User: The target is an ankyrin repeat domain-containing protein from Bacillota.

Target sequence: MSEQELKNLQIYIGKRNQNQTDEQVIDHIKKINDETPLTQEEWHKLIFPSCNNGQVEILKFVLSHIQSLNNVKEYMIHTVYGRNENINENRIVVLKEFIKYLTDNKEECLNETMINAGWFGETEIVKFLIKNGANKGYKNQNDLGLLECSERVEKQFKDSSLKEFLKNNQ

Starting binder sequence: SRSSSERSESAREVLRRLRELRAAARAVTDPDARDAFMDELWRIIDEFDDLEPDDFELNYEITRAIFGLLDLIAAK

The predicted pose of the binder on its target:
């Protein structure tokens, strides 16, 4: 498909039609693919819009057409960007899908995603990642870990939940 | 409300501002400069979040730049 047609599809998936069900979006993608099969590169370009609002069924459908998924860490990090309690349950469901694709670098991906969730003070996402194998004591190449995140989050957002979690859960 | 083209232009401006802020990070040597840097970074984050951008590959570049800056400045 053309670059503009692909961009229009990305917008359609990601946010432009709040009256569309996941099934309607999936059926639209199927129709496009039946007329002109998407390349692997084009399927990969549907991943970011498919995880934008925690639309896990659309993401699962897109992933089912991908032969060799790359950049899983980057998709997970993108998924945890921002501070929005209203979508945290959906973000966790999306993370569960990406975790299925982790192999030799699983702990690395979980650790980096955990630190990024920590920067926004998303304590429930941090808890989920630790439960799934992230190292609570992990420090990155700059010697930064969840403790540093917790101090900054408390200052920035007046939210002590991450700090309290770290104190109470050795 | 903004068109898709206007949202894309605004998102590119956000990325440009993040790159300028990264270039300034090397001059951050004391707690007051760090606080000012962090304040500017959070303003850019708020502006990006309010933009509701729809160029998802560009959004990924911006998200990556934001996390890189948070990590870099917190290390100082």

Advisor: Every structure and every effect on binding described here is predicted by computation, not measured.

User: What does D71N do? The binder's Asp71, in helix 3, hydrogen-bonds to the target's Asn140.

Advisor: This candidate is predicted to bind better and becomes the parent. Asn71 keeps that bond and adds others to the target's Asn116 and Trp119, plus a backbone hydrogen bond with Asn142, although the binder's Phe67 loses contact with Trp119. An amide can both donate and accept hydrogen bonds, which probably suits this polar cluster.

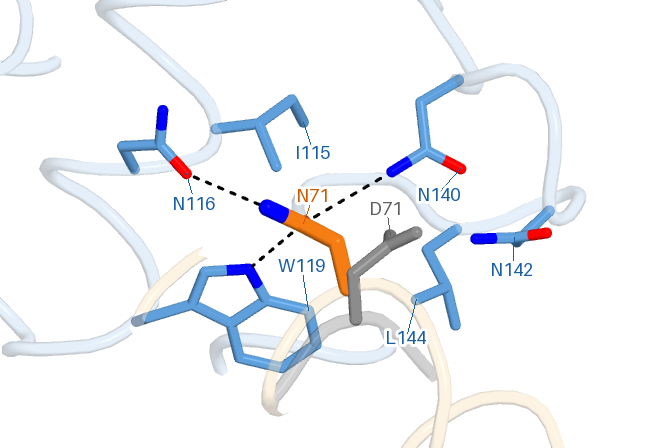
D71N near the target's Asn116, Trp119, Asn140 and Asn142, with the old side chain gray, the new one orange and target residues blue. The close-ups each come from a single predicted structure, whose polar contacts are dashed; the text follows the consensus of the predictions, so the two can differ.

User: And S4K+D49K? Ser4, in helix 1, grazes the target's Lys7 and Ile11, while Asp49, in helix 2, hydrogen-bonds to and rests against its Tyr81.

Advisor: Predicted affinity is much lower, and no reliable bound arrangement emerges. Lys4 might repel the target's Lys7, and Lys49 might forfeit the bond to Tyr81, but these effects cannot be separated.

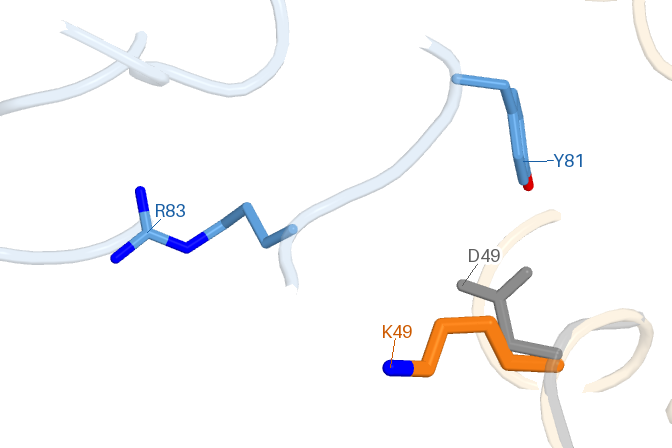
D49K laid onto the earlier design's pose, beside the target's Tyr81 and Arg83.

User: What about E52G? Glu52 sits in the loop between helices 2 and 3, just brushing the target's Lys15.

Advisor: It is expected to be a weaker binder than the parent. Gly52 has no lasting contact with the target. Glycine may loosen the loop, and losing a negative charge near Lys15 could also matter.

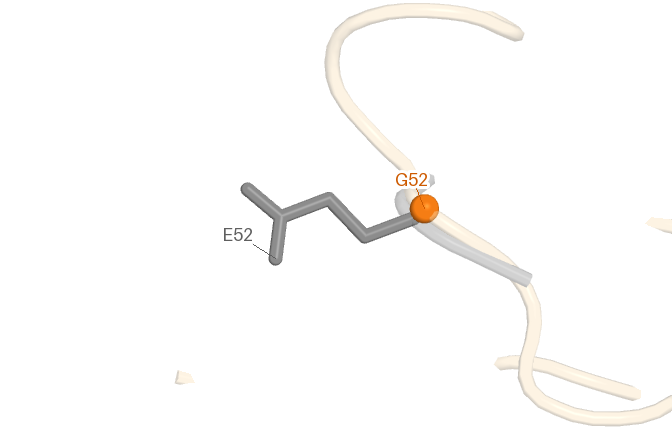
E52G, with no target residue close enough to be drawn.

User: How does F56Y+E57D fare? In helix 3, Phe56 lies against the target's Gln10, Gly14 and Pro49, and Glu57 packs against its Lys45 and forms a salt bridge with it.

Advisor: Predicted affinity is higher, so both replacements pass into the new parent. Tyr56 keeps the ring's contacts and also reaches the target's Ile11 and Asn52, while the shorter Asp57 preserves the salt bridge. Tyrosine may fill this partly polar surface more fully, though neither replacement is tested alone.

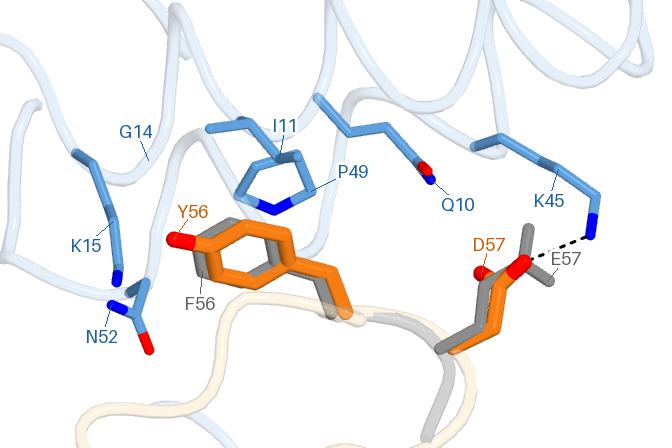
F56Y+E57D among the target's Gln10, Ile11, Gly14, Lys45, Pro49 and Asn52.

User: What happens with D49E+F67Y? Asp49 bonds to the target's Tyr81, and Phe67, in helix 3, nestles among its Ile77, Tyr81, Asn116 and Phe120.

Advisor: The pair is predicted to bind worse. Glu49 retains the same contacts, and Tyr67 keeps its packing while adding hydrogen bonds to the backbone of Ile77 and Tyr81. The contacts do not explain the decline, but they show that extra hydrogen bonds need not mean higher predicted affinity.

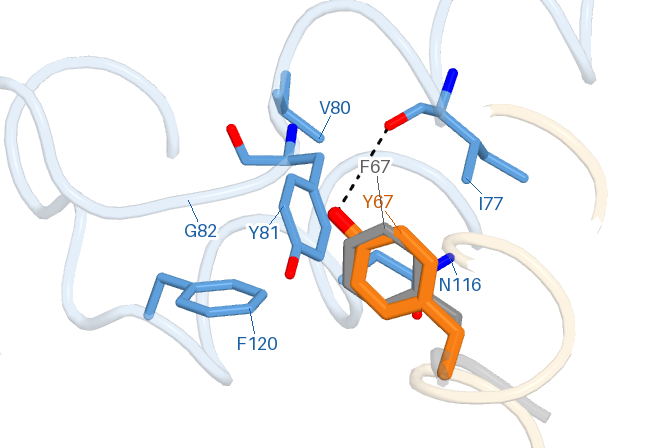
F67Y with the target's Ile77, Tyr81, Asn116 and Phe120.

User: And W42S+R64P? Trp42, in helix 2, presses against the target's Phe120, Gln156 and Phe157, while Arg64, in helix 3, only skims its Glu74.

Advisor: This is expected to be a far weaker binder, and the complex cannot be modelled with confidence. Serine removes a broad aromatic surface, and proline tends to disrupt a helix. Either could be enough.

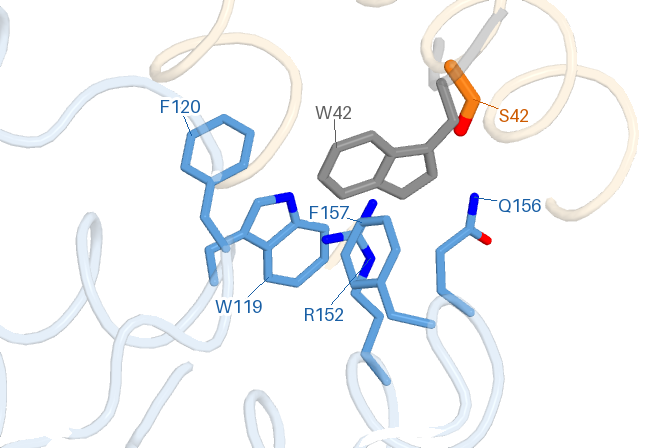
W42S near the target's Phe120, Gln156 and Phe157.

User: What does N71E do? In the parent, Asn71 hydrogen-bonds to the target's Asn116 and Trp119, with a backbone bond involving Asn142.

Advisor: Predicted affinity is about the same, and Asn71 stays. Glu71 bonds to the target's Asn140 and Asn142 and touches Leu144, while the binder's Leu70 gains contact with Phe120. Negative charge is apparently tolerated here, perhaps because glutamate reaches partners that the shorter aspartate cannot.

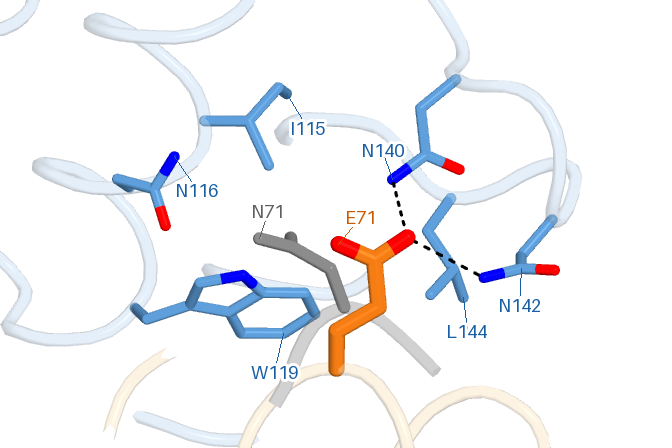
N71E with the target's Asn116, Trp119, Asn140, Asn142 and Leu144.

User: How about D49L+I66K? Asp49 and Ile66, from helices 2 and 3, both lean on the target's Tyr81, and Asp49 also hydrogen-bonds to it.

Advisor: The candidate is predicted to bind much worse, with no dependable placement on the target. Leucine cannot make the side-chain hydrogen bond, and lysine puts a charge where a nonpolar group meets the ring. Both plausibly disturb the fit around Tyr81.

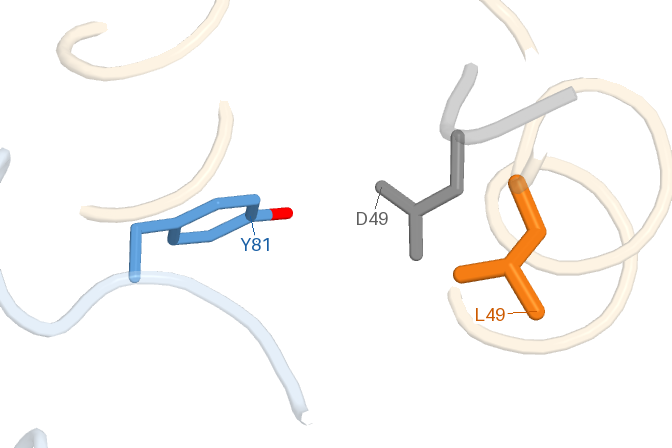
D49L beside the target's Tyr81.

User: And R16E? Arg16, in helix 1, makes no consistent contact with the target.

Advisor: It is predicted to bind about as well as the parent, which is retained. Glu16 makes no consistent contact either, so the charge reversal is probably too far from the interface to matter.

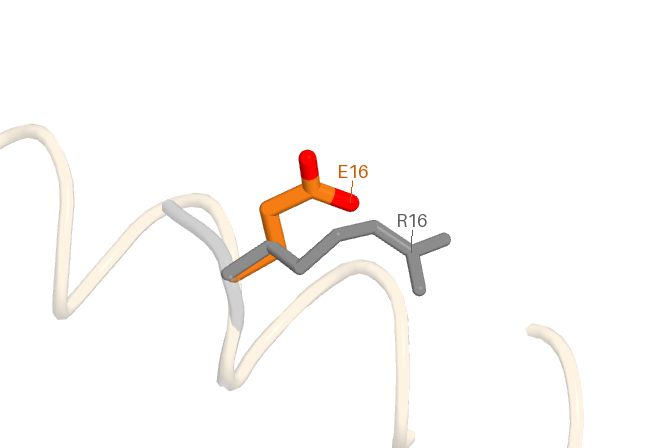
R16E, with no target residue near enough to be shown.

User: What comes of T63W+L72H? In helix 3, Thr63 rests on the target's Tyr81, and Leu72 lightly touches its Asn142.

Advisor: Predicted affinity is far lower, and the binder finds no convincing position. Tryptophan may be too bulky for the space beside Tyr81, while histidine could upset the binder's own packing. The result does not single out either.

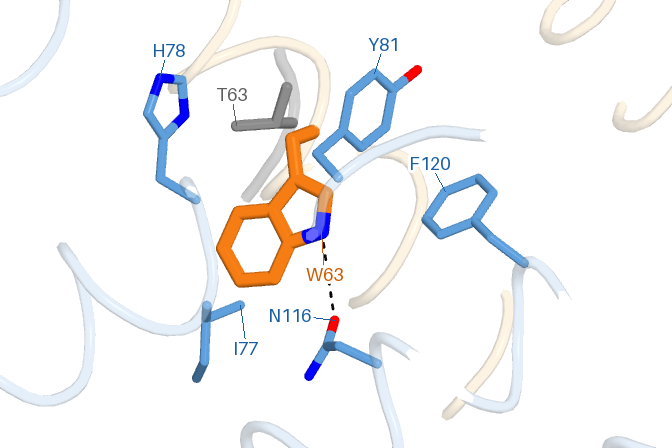
T63W among the target's Ile77, His78, Tyr81, Asn116 and Phe120.

User: What about M38R+F67Y? Met38, in helix 2, lies along the target's Arg152, and Phe67 contacts its Ile77, Tyr81, Asn116 and Phe120.

Advisor: A much weaker binder is expected. Tyr67 keeps the packing, but Arg38 holds no stable contact, the binder's Arg34 is no longer close to Arg152, and Asn71 loses its bonds to Asn116 and Trp119. Repulsion between Arg38 and the target's Arg152 may shift the binder, although Tyr67 could share the blame.

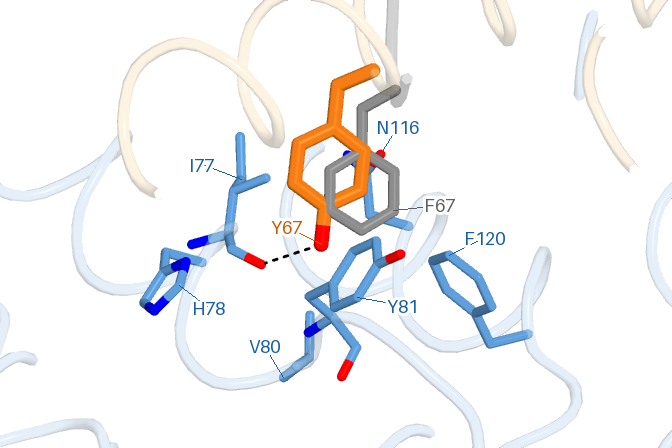
F67Y beside the target's Ile77, His78, Tyr81, Asn116 and Phe120.

User: And Y56K? Tyr56 covers the target's Gln10, Ile11, Gly14, Pro49 and Asn52.

Advisor: This candidate is predicted to bind far worse, and no trustworthy complex is found. As a single replacement, it points directly to position 56. A flexible, charged lysine probably cannot cover the shallow surface over Gly14 and Pro49 as a flat ring does.

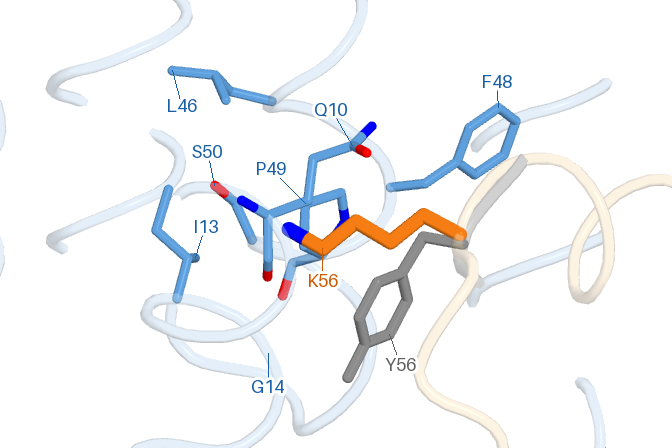
Y56K laid onto the earlier design's pose, near the target's Gln10, Gly14, Phe48 and Pro49.

User: How does W42N+F67S fare? Both old rings touch the target's Phe120, with Trp42 also meeting Gln156 and Phe157, and Phe67 meeting Ile77, Tyr81 and Asn116.

Advisor: Its predicted affinity is much lower. Asn42 hydrogen-bonds to the target's Arg152, Ser67 merely brushes Ile77 and Asn116, and the binder's Asn71 again loses its bonds to Asn116 and Trp119. New contacts from the binder's Tyr60, Arg64 and Ala74 apparently cannot make up for the missing aromatic packing.

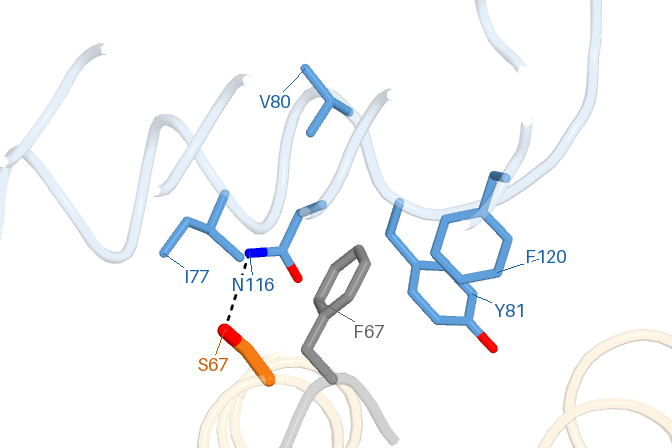
F67S with the target's Ile77, Tyr81, Asn116 and Phe120.

User: What does F67W+A75E do? Phe67 sits among the target's Ile77, Tyr81, Asn116 and Phe120, and Ala75, at the end of helix 3, touches its Leu144.

Advisor: It is expected to be a far weaker binder, with its placement left uncertain. Tryptophan may overfill the space that phenylalanine occupies, or glutamate may sit poorly against the nonpolar Leu144.

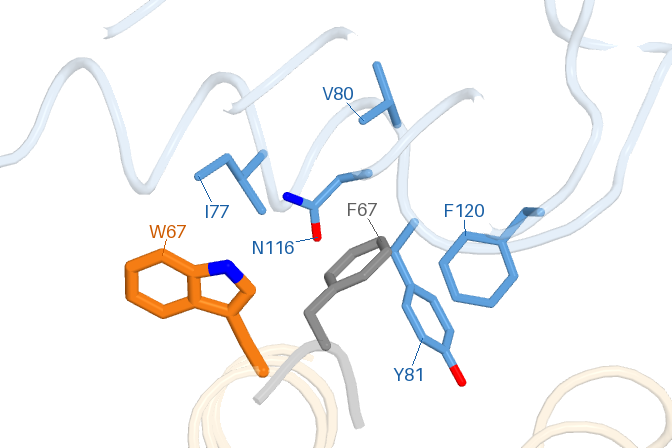
F67W surrounded by the target's Ile77, Val80, Tyr81, Asn116 and Phe120.

User: And I45L? Ile45, in helix 2, makes only glancing contact with the target's Tyr81 and Phe120.

Advisor: The candidate is predicted to bind much worse. Leu45 grazes only Tyr81, and the binder's Asn71 loses its bonds to the target's Asn116 and Trp119. The direct contacts hardly explain so large an effect. Perhaps isoleucine's branching helps set the alignment of helices 2 and 3.

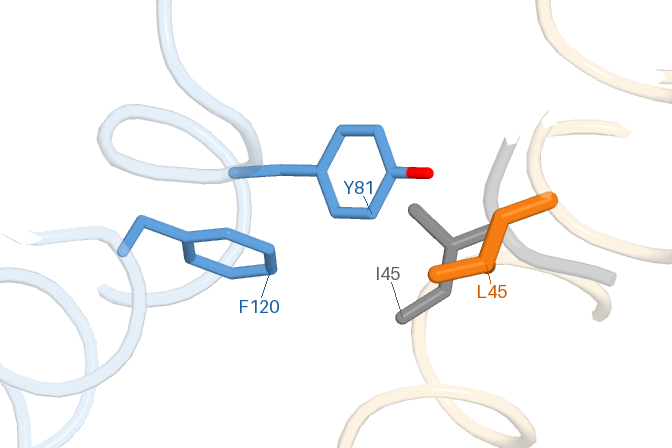
I45L beside the target's Tyr81 and Phe120.

User: What happens with E13D+T63I? Glu13, in helix 1, has no regular contact with the target, and Thr63 rests on its Tyr81.

Advisor: This is expected to be a stronger binder, and it becomes the parent. Asp13 stays out of contact, while Ile63 packs against the target's Phe48, His78 and Tyr81. The binder's Tyr56 gains Phe48, and its Tyr60 trades Glu74 for Tyr75 and a backbone hydrogen bond with His78. A medium-sized nonpolar side chain likely suits these rings, though Ile63 is not tested alone.

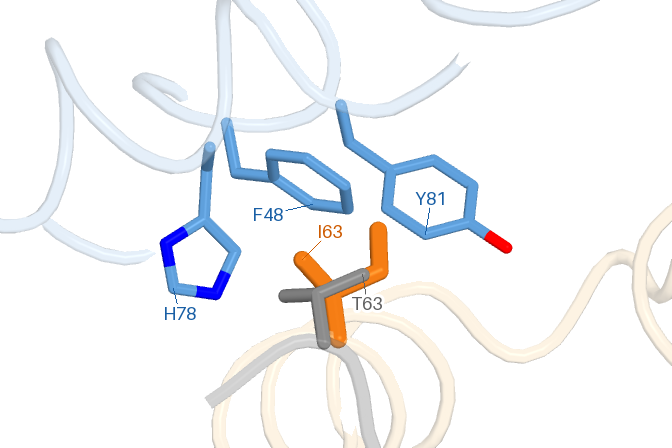
T63I with the target's Phe48, His78 and Tyr81.

User: How about P53A+I66V? Pro53, in the loop before helix 3, makes no persistent target contact, and Ile66 leans on the target's Tyr81.

Advisor: Predicted affinity is essentially unchanged, so the parent stays. Ala53 skims the target's Lys15 and Val66 still meets Tyr81, while the binder's Ala75 loses contact with Asn142. Valine probably preserves enough of the nonpolar surface.

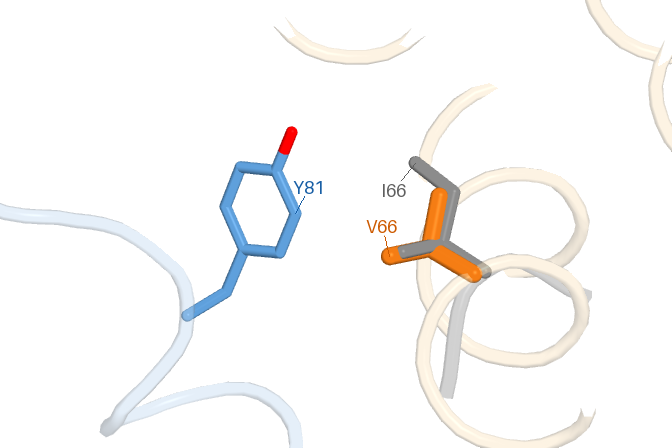
I66V beside the target's Tyr81.

User: Which design is best overall?

Advisor: The one carrying E13D+F56Y+E57D+T63I+D71N. It is predicted to bind far better than the starting binder, and its interface is modelled with confidence.

Final sequence: SRSSSERSESARDVLRRLRELRAAARAVTDPDARDAFMDELWRIIDEFDDLEPDDYDLNYEIIRAIFGLLNLIAAK

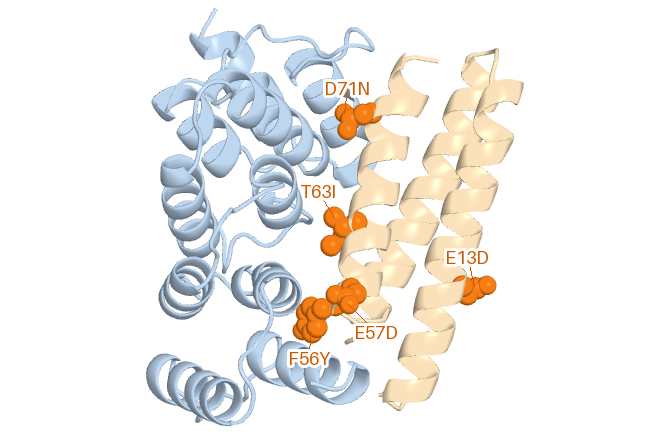
The final complex, with the target pale blue, the binder pale orange and side chains that differ from the start as orange spheres.

User: What does this target want from a binder?

Advisor: The predictions favor an interface carried mainly by helix 3, with helix 2 in support. On the binder, they favor an aromatic ring at 56 over the target's Gly14 and Pro49, an acid at 57 for its Lys45, and isoleucine at 63 against its Phe48, His78 and Tyr81. Position 71 suits asparagine, or about equally glutamate, for hydrogen bonding around the target's Asn140 and Asn142.

The best design also keeps Trp42 and Phe67 against the target's Phe120, Met38 along its Arg152, and Asp49 and a branched nonpolar residue at 66 beside its Tyr81. Evidence for these comes from paired replacements, so their individual importance is less certain.

The clearest things to avoid are lysine at 56, leucine at 45 and glycine at 52, each of which lowers predicted affinity alone. The pairs also argue against proline within helix 3, bulkier rings at 63 or 67, small polar residues in place of the aromatic anchors, and new positive charges near the target's lysines and arginines.